# Nanobody substitutions against a cold-shock protein

The target is a cold-shock protein from unclassified Candidatus Rokubacteria.

Target sequence: MDGQIKFYDESTAWGIILGDDGGLYVVRGTLRSGPPLQVGDRVVFEPRAAPGGPRAAGVQRVASAEVPPKTKE

Starting nanobody, numbered sequentially along the chain: DVQLVESGGGSVQAGGSLRLSCAASGKTSSISVMGWFRQAPGKEREGVAAGTRIYGILYYADSVKGRFTVSLDNAENTVYLQMNSLKPEDTALYYCAAARNQFIKLSDPKNYDYWGQGTQVTVSS

Structure prediction before any mutation:
Amino acid sequence: MDGQIKFYDESTAWGIILGDDGGLYVVRGTLRSGPPLQVGDRVVFEPRAAPGGPRAAGVQRVASAEVPPKTKE
Amino acid sequence: DVQLVESGGGSVQAGGSLRLSCAASGKTSSISVMGWFRQAPGKEREGVAAGTRIYGILYYADSVKGRFTVSLDNAENTVYLQMNSLKPEDTALYYCAAARNQFIKLSDPKNYDYWGQGTQVTVSS
């Protein structure tokens, strides 16, 4: 699933993704390489059910420009 | 418990603008999300826009992105919907909704705990 980082606290390695489905997903941890996750980053992730609410697993930054996504289906 | 009161609905010509307001009263400290849904005759109720209070996360349906702006006034327990470039297909009964749980699917009406009575928006060509 694709989404966008809406909140990320580097000191706790905790954040929130707004999925393209309209869902909010908790992300934990840091990327293995590259800059830390930032608000506005486009990401791909696997949704997982967890205690305390939905989580994002396997989060990876999508290499894209800062162009607002506009759906054309 | 919590009461939601919408205002600002009405009739406009295509290309016009309207601003909806929804004030929450009662146990408003329990509200984490406020948002807008709409229902046209013969269609399912659909999510339009929503915002979270703590993290300020904003959601928009694809059909309204770039035309509608949702905003929250946490001090007044009020959510607004600025609707610009209105189209006849925006004609619907617009509902204010609120949820206690912030980690929900913002577009899904089943996740919202409190509902207003709705305000009619009519866009004529």

All structures and outcomes here come from computational prediction, with nothing measured in the laboratory.

## Candidate 1: Y55V/I104N

Binder Y55, in CDR2, rests against target F7, W14 and I16, while I104, in CDR3, only grazes target G22, G23 and L24. What happens when both are replaced?

Result: The candidate underperforms the starting design by a wide margin in silico, and no reliable complex emerges. Losing a ring that covers three hydrophobic residues is a plausible cause, though this pair cannot separate the two substitutions.

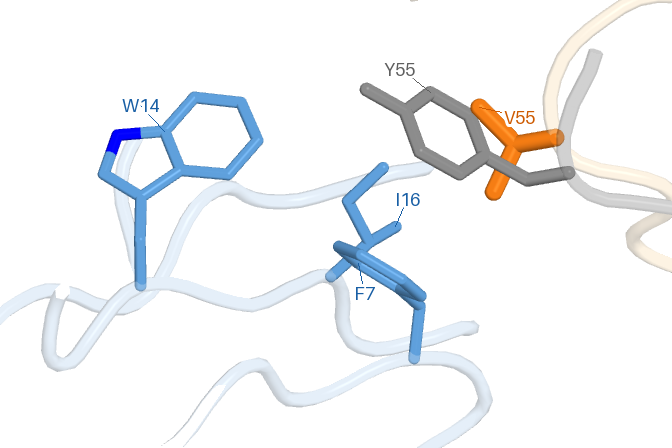
Y55V beside target F7, W14 and I16, with the old side chain in gray, the new one in orange and target residues in blue. Throughout, dashed lines are the polar contacts of just the one model drawn; only those that persist from model to model count as bonds in the text.

## Candidate 2: K105R/L106Y

In CDR3, binder K105 lies along target D21, G22 and G23. L106 contacts target L24 and forms a backbone-to-backbone hydrogen bond with G22. How do arginine and tyrosine fare here?

Result: The pair is predicted to impair binding, and the binder's placement becomes uncertain. Arginine keeps the positive charge, so suspicion falls more on the polar group introduced at 106, but either could be responsible.

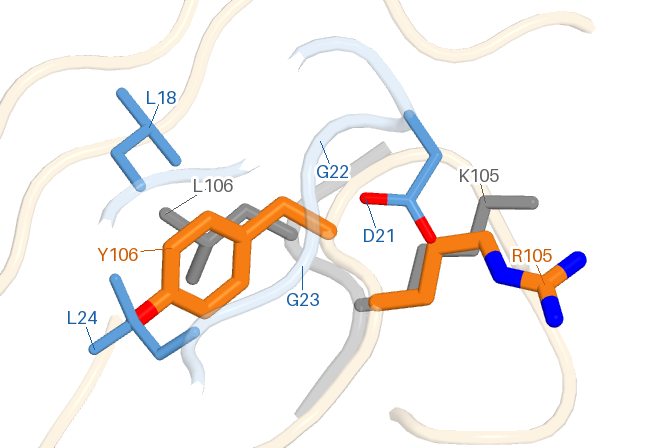
K105R/L106Y with target L18, D21, G22, G23 and L24.

## Candidate 3: L58E

Binder L58, in CDR2, makes only glancing contact with target L18. Does a negative charge here matter?

Result: Predicted binding is essentially unchanged, and the starting design stays. E58 also just brushes L18, which suggests the position is too peripheral for its chemistry to count for much.

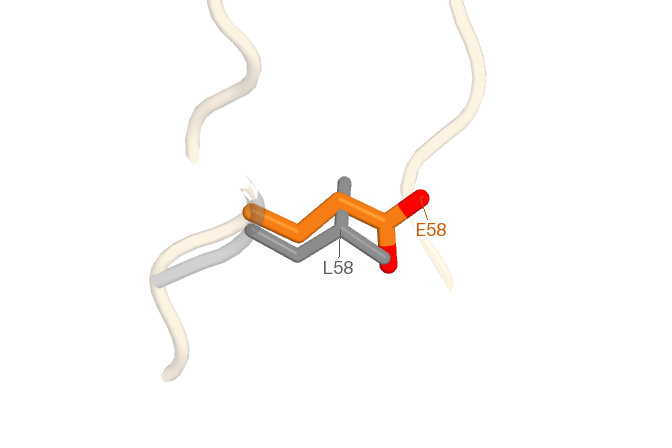
L58E, with no target residue near enough to be drawn.

## Candidate 4: L106Y

Binder L106 sits against target L24, its backbone bonded to G22. What does tyrosine do on its own?

Result: This candidate is expected to be a weaker binder, and it cannot be placed with confidence. L106Y therefore does harm without K105R. Its hydroxyl may be poorly accommodated beside the nonpolar L24.

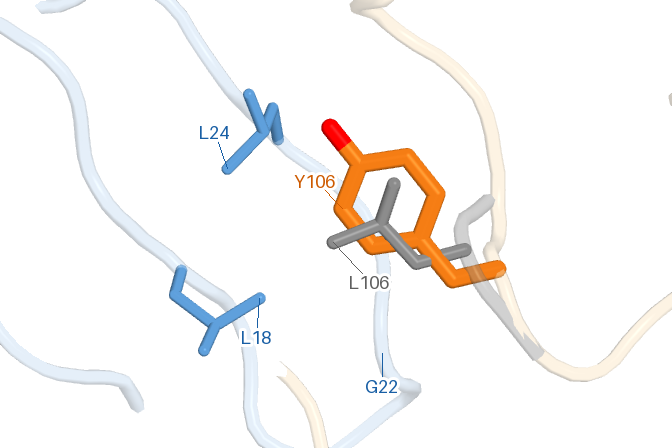
L106Y with target L18, G22 and L24.

## Candidate 5: F103H

Binder F103, in CDR3, nestles against target W14, I16 and V26. Can histidine's ring do the same job?

Result: F103H is predicted to impair binding severely, leaving no dependable binding mode. Histidine is smaller and more polar than phenylalanine, so it probably makes a poor cover for this hydrophobic patch.

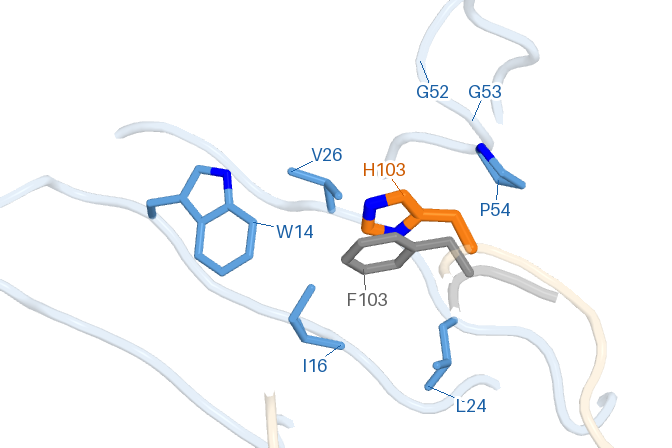
F103H among target residues including W14, I16, L24 and V26.

## Candidate 6: L58H/L106K

Binder L58 skims target L18, while L106 touches L24 and hydrogen-bonds to G22. What follows from histidine at 58 and lysine at 106?

Result: In silico, the candidate greatly underperforms the starting design, with no trustworthy arrangement of the chains. Because position 58 tolerates glutamate, the likelier culprit is a charge beside target L24, although L106K is not tested alone.

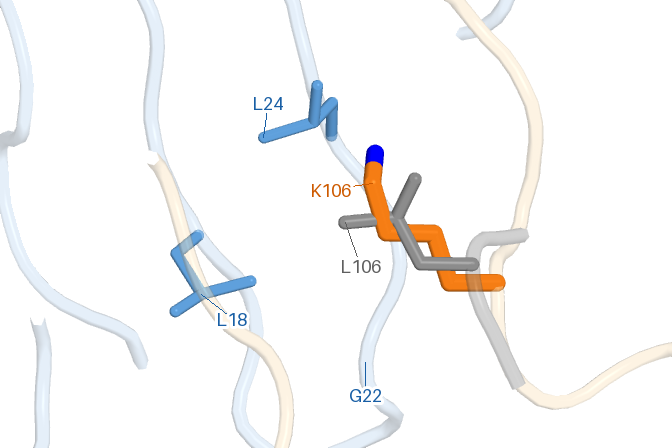
L106K with target L18, G22 and L24.

## Candidate 7: T52N/L106I

Binder T52, in CDR2, has marginal contact with target L24, the residue that L106 leans on while bonding to G22. How does a polar swap at 52 combine with leucine's isomer at 106?

Result: A weaker binder is expected, and the modelled complex is unreliable. Isoleucine stays hydrophobic but branches closer to the backbone, which might disturb the bond to G22. T52N could also contribute.

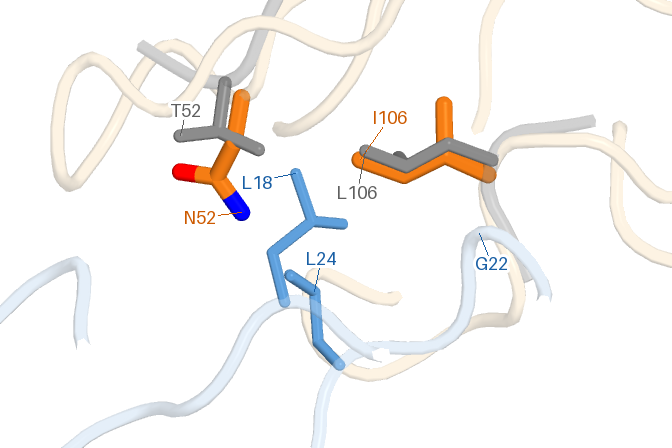
T52N/L106I with target L18, G22 and L24.

## Candidate 8: S107N

Binder S107, in CDR3, hydrogen-bonds to the backbone of target D21. What changes with asparagine?

Result: S107N is predicted to improve binding and is carried forward in the best design so far. N107 bonds to the same D21 backbone, so the contacts alone do not explain the gain. The longer amide side chain may reach this target loop with better geometry.

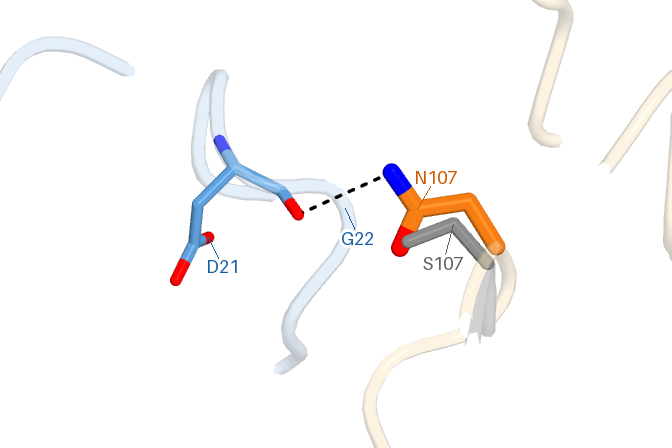
S107N with target D21 and G22.

## Candidate 9: Y55W/L106M

Binder Y55 covers target F7, W14 and I16, and L106 meets L24 and the G22 backbone. What is the effect of a larger ring and a more flexible hydrophobic chain?

Result: The candidate falls far short of the best design so far in silico, and its position on the target is unresolved. Both new residues are hydrophobic, so shape may matter at one or both sites. Neither substitution can be singled out.

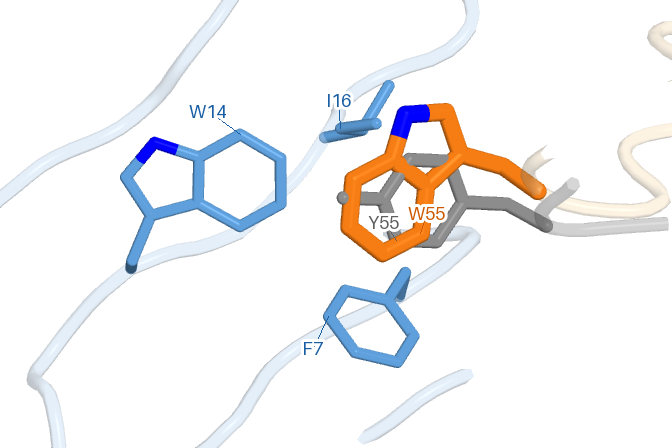
Y55W with target F7, W14 and I16.

## Candidate 10: L106A

Binder L106 touches target L24 with its side chain and bonds to G22 with its backbone. How does trimming it to alanine play out?

Result: A much weaker binder is expected, and no convincing complex is found. Alanine retains the backbone groups needed for the hydrogen bond, so the loss suggests that nonpolar bulk against L24 helps hold the loop in place.

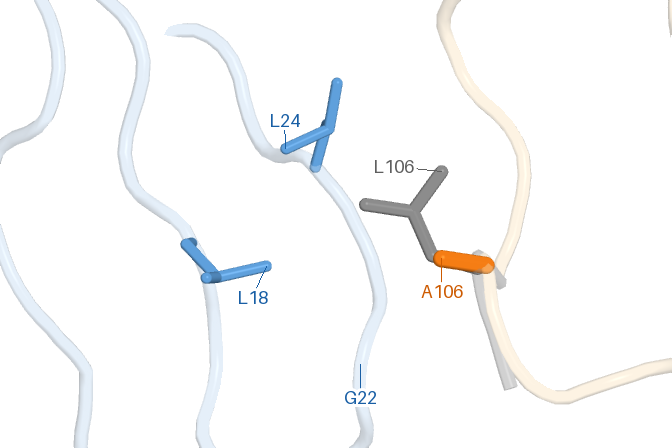
L106A with target L18, G22 and L24.

## Candidate 11: Y55V

The ring of binder Y55 spans target F7, W14 and I16. What does valine do here as a single substitution?

Result: Predicted binding is heavily impaired, and the binder has no well-defined placement. Y55V is thus damaging without I104N. Valine is probably too short and lacks the flat face that suits the target's aromatic residues.

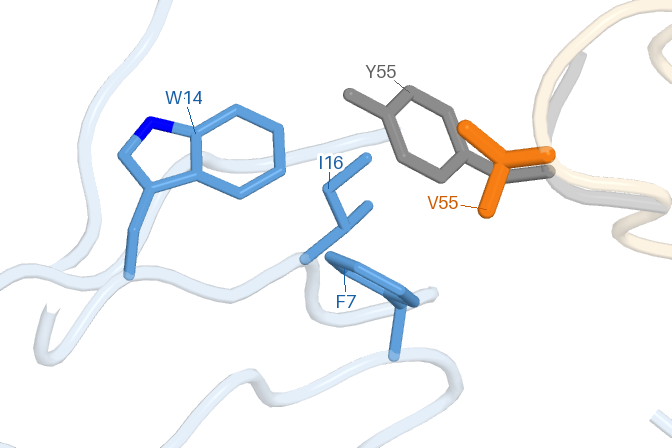
Y55V with target F7, W14 and I16.

## Candidate 12: F103W/K105R

In the best design so far, binder F103 contacts target W14, I16, L24 and V26, and K105 contacts D21 and G23. What comes of enlarging both?

Result: The candidate performs about equally in silico and is not kept. W103 retains its predecessor's partners and adds target P54. R105 hydrogen-bonds to the D21 backbone and lies against G22 instead of G23. Position 103 appears to have room for a larger hydrophobic ring, but the new contacts bring no net gain, and opposing effects cannot be excluded.

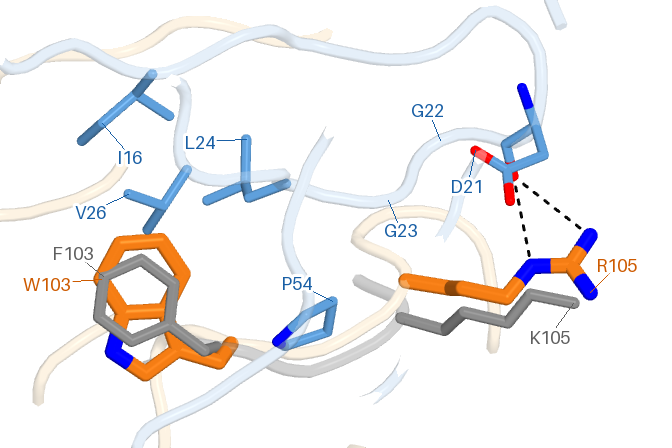
F103W/K105R with target I16, D21, G22, G23, L24, V26 and P54.

## Candidate 13: K105Y

Binder K105 lies against target D21 and G23. What happens when its positive charge gives way to an aromatic ring?

Result: K105Y strongly outperforms the best design so far in silico and joins S107N. Y105 keeps both contacts and extends to target Y25 and P54. Tyrosine rings pair well with aromatic residues and proline, and this broader coverage is probably worth more than a charge near D21.

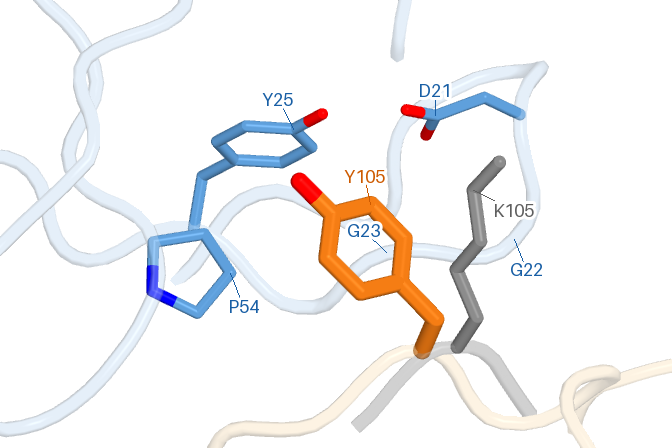
K105Y with target D21, G22, G23, Y25 and P54.

## Candidate 14: N101R/L106F

Binder N101, in CDR3, grazes target G52, while L106 contacts L24 and hydrogen-bonds to G22. How do arginine and phenylalanine compare with them?

Result: This candidate is expected to be a stronger binder, and both substitutions are carried forward. F106 keeps the L24 contact and the backbone bond while reaching target L18. R101 only skims target P51, and binder F103 picks up L24, a contact also seen in an earlier model. A nonpolar ring bridging two leucines is the more plausible source of the gain, and would point to the hydroxyl as tyrosine's problem at 106. Still, neither substitution is tested alone.

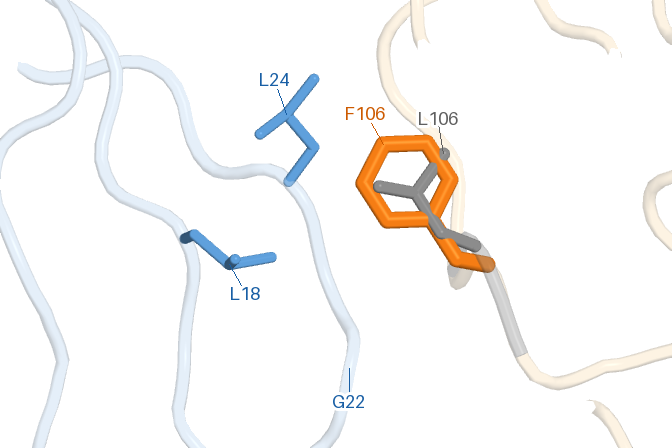
L106F with target L18, G22 and L24.

## Candidate 15: L58K

Binder L58 remains in faint contact with target L18. Does a positive charge here matter?

Result: No appreciable change in binding is predicted, so leucine stays. K58 has the same marginal contact with L18. With either charge tolerated, this side chain seems to contribute little to the interface.

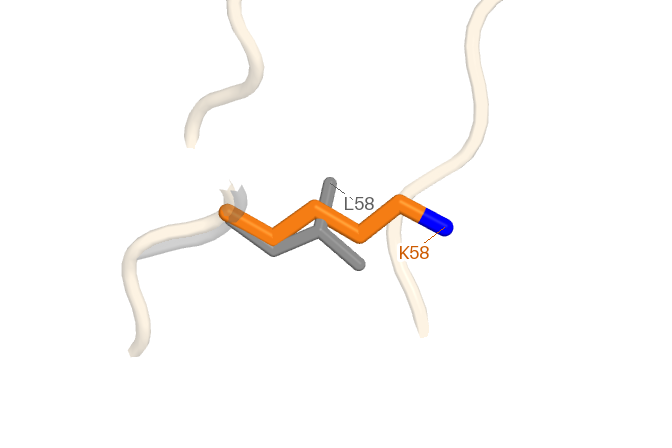
L58K, with no target residue close enough to appear.

## Candidate 16: I57F/F106Y

Binder I57, in CDR2, fits against target K6, I16 and L24. F106 contacts L18 and L24 and bonds to G22. What do a ring at 57 and a hydroxyl at 106 bring?

Result: The pair is predicted to impair binding sharply, yields no credible complex and is dropped. The loss agrees with the earlier trouble with tyrosine at 106. Phenylalanine may also crowd position 57, but its share is unknown.

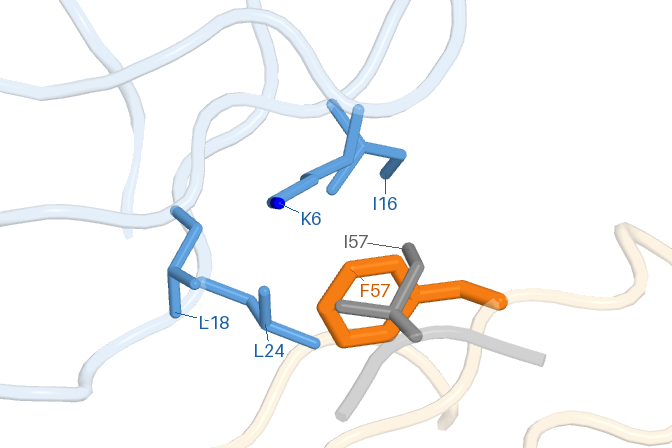
I57F with target K6, I16, L18 and L24.

## The final design

The best design overall is candidate 14, which carries N101R/K105Y/L106F/S107N. It far outperforms the starting design in silico, and its interface is predicted with confidence.

Final sequence: DVQLVESGGGSVQAGGSLRLSCAASGKTSSISVMGWFRQAPGKEREGVAAGTRIYGILYYADSVKGRFTVSLDNAENTVYLQMNSLKPEDTALYYCAAARRQFIYFNDPKNYDYWGQGTQVTVSS

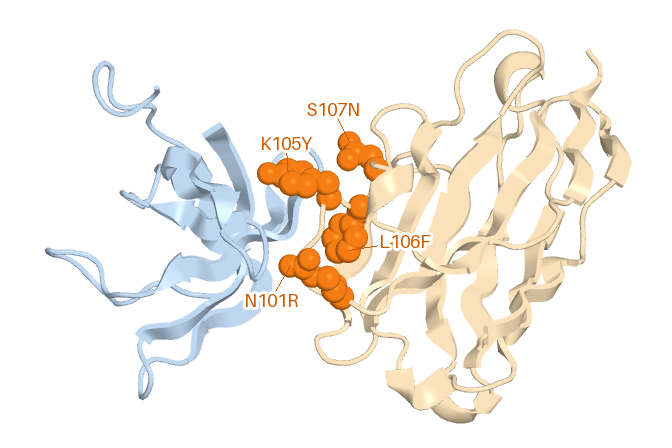
The whole final complex, with the target in pale blue, the binder in pale orange and side chains that differ from the start as orange spheres.

## What this target wants from a binder

The predictions favor hydrophobic coverage of the target's strands. In CDR2, tyrosine at 55 covers target F7, W14 and I16, isoleucine at 57 meets K6, I16 and L24, and Y59 touches G22. In CDR3, position 103 suits a large hydrophobic ring against target W14, I16, L24 and V26. Tyrosine at 105, reaching target Y25 and P54, gives the largest predicted gain from a single substitution. Position 106 appears to need a bulky nonpolar side chain, leucine or phenylalanine, against target L24.

Hydrogen bonds to the target's backbone complete the modelled interface. The main chains of binder I104 and F106 pair with target L24 and G22, respectively, and asparagine is favored over serine at 107 for bonding to D21. Binder position 58 accepts either charge, and the separate value of R101 is unknown.

The predictions argue against valine at 55, histidine at 103, and alanine or tyrosine at 106. Y55W, I57F, T52N, I104N and lysine, isoleucine or methionine at 106 appear only in pairs that underperform, so they warrant caution on less direct evidence.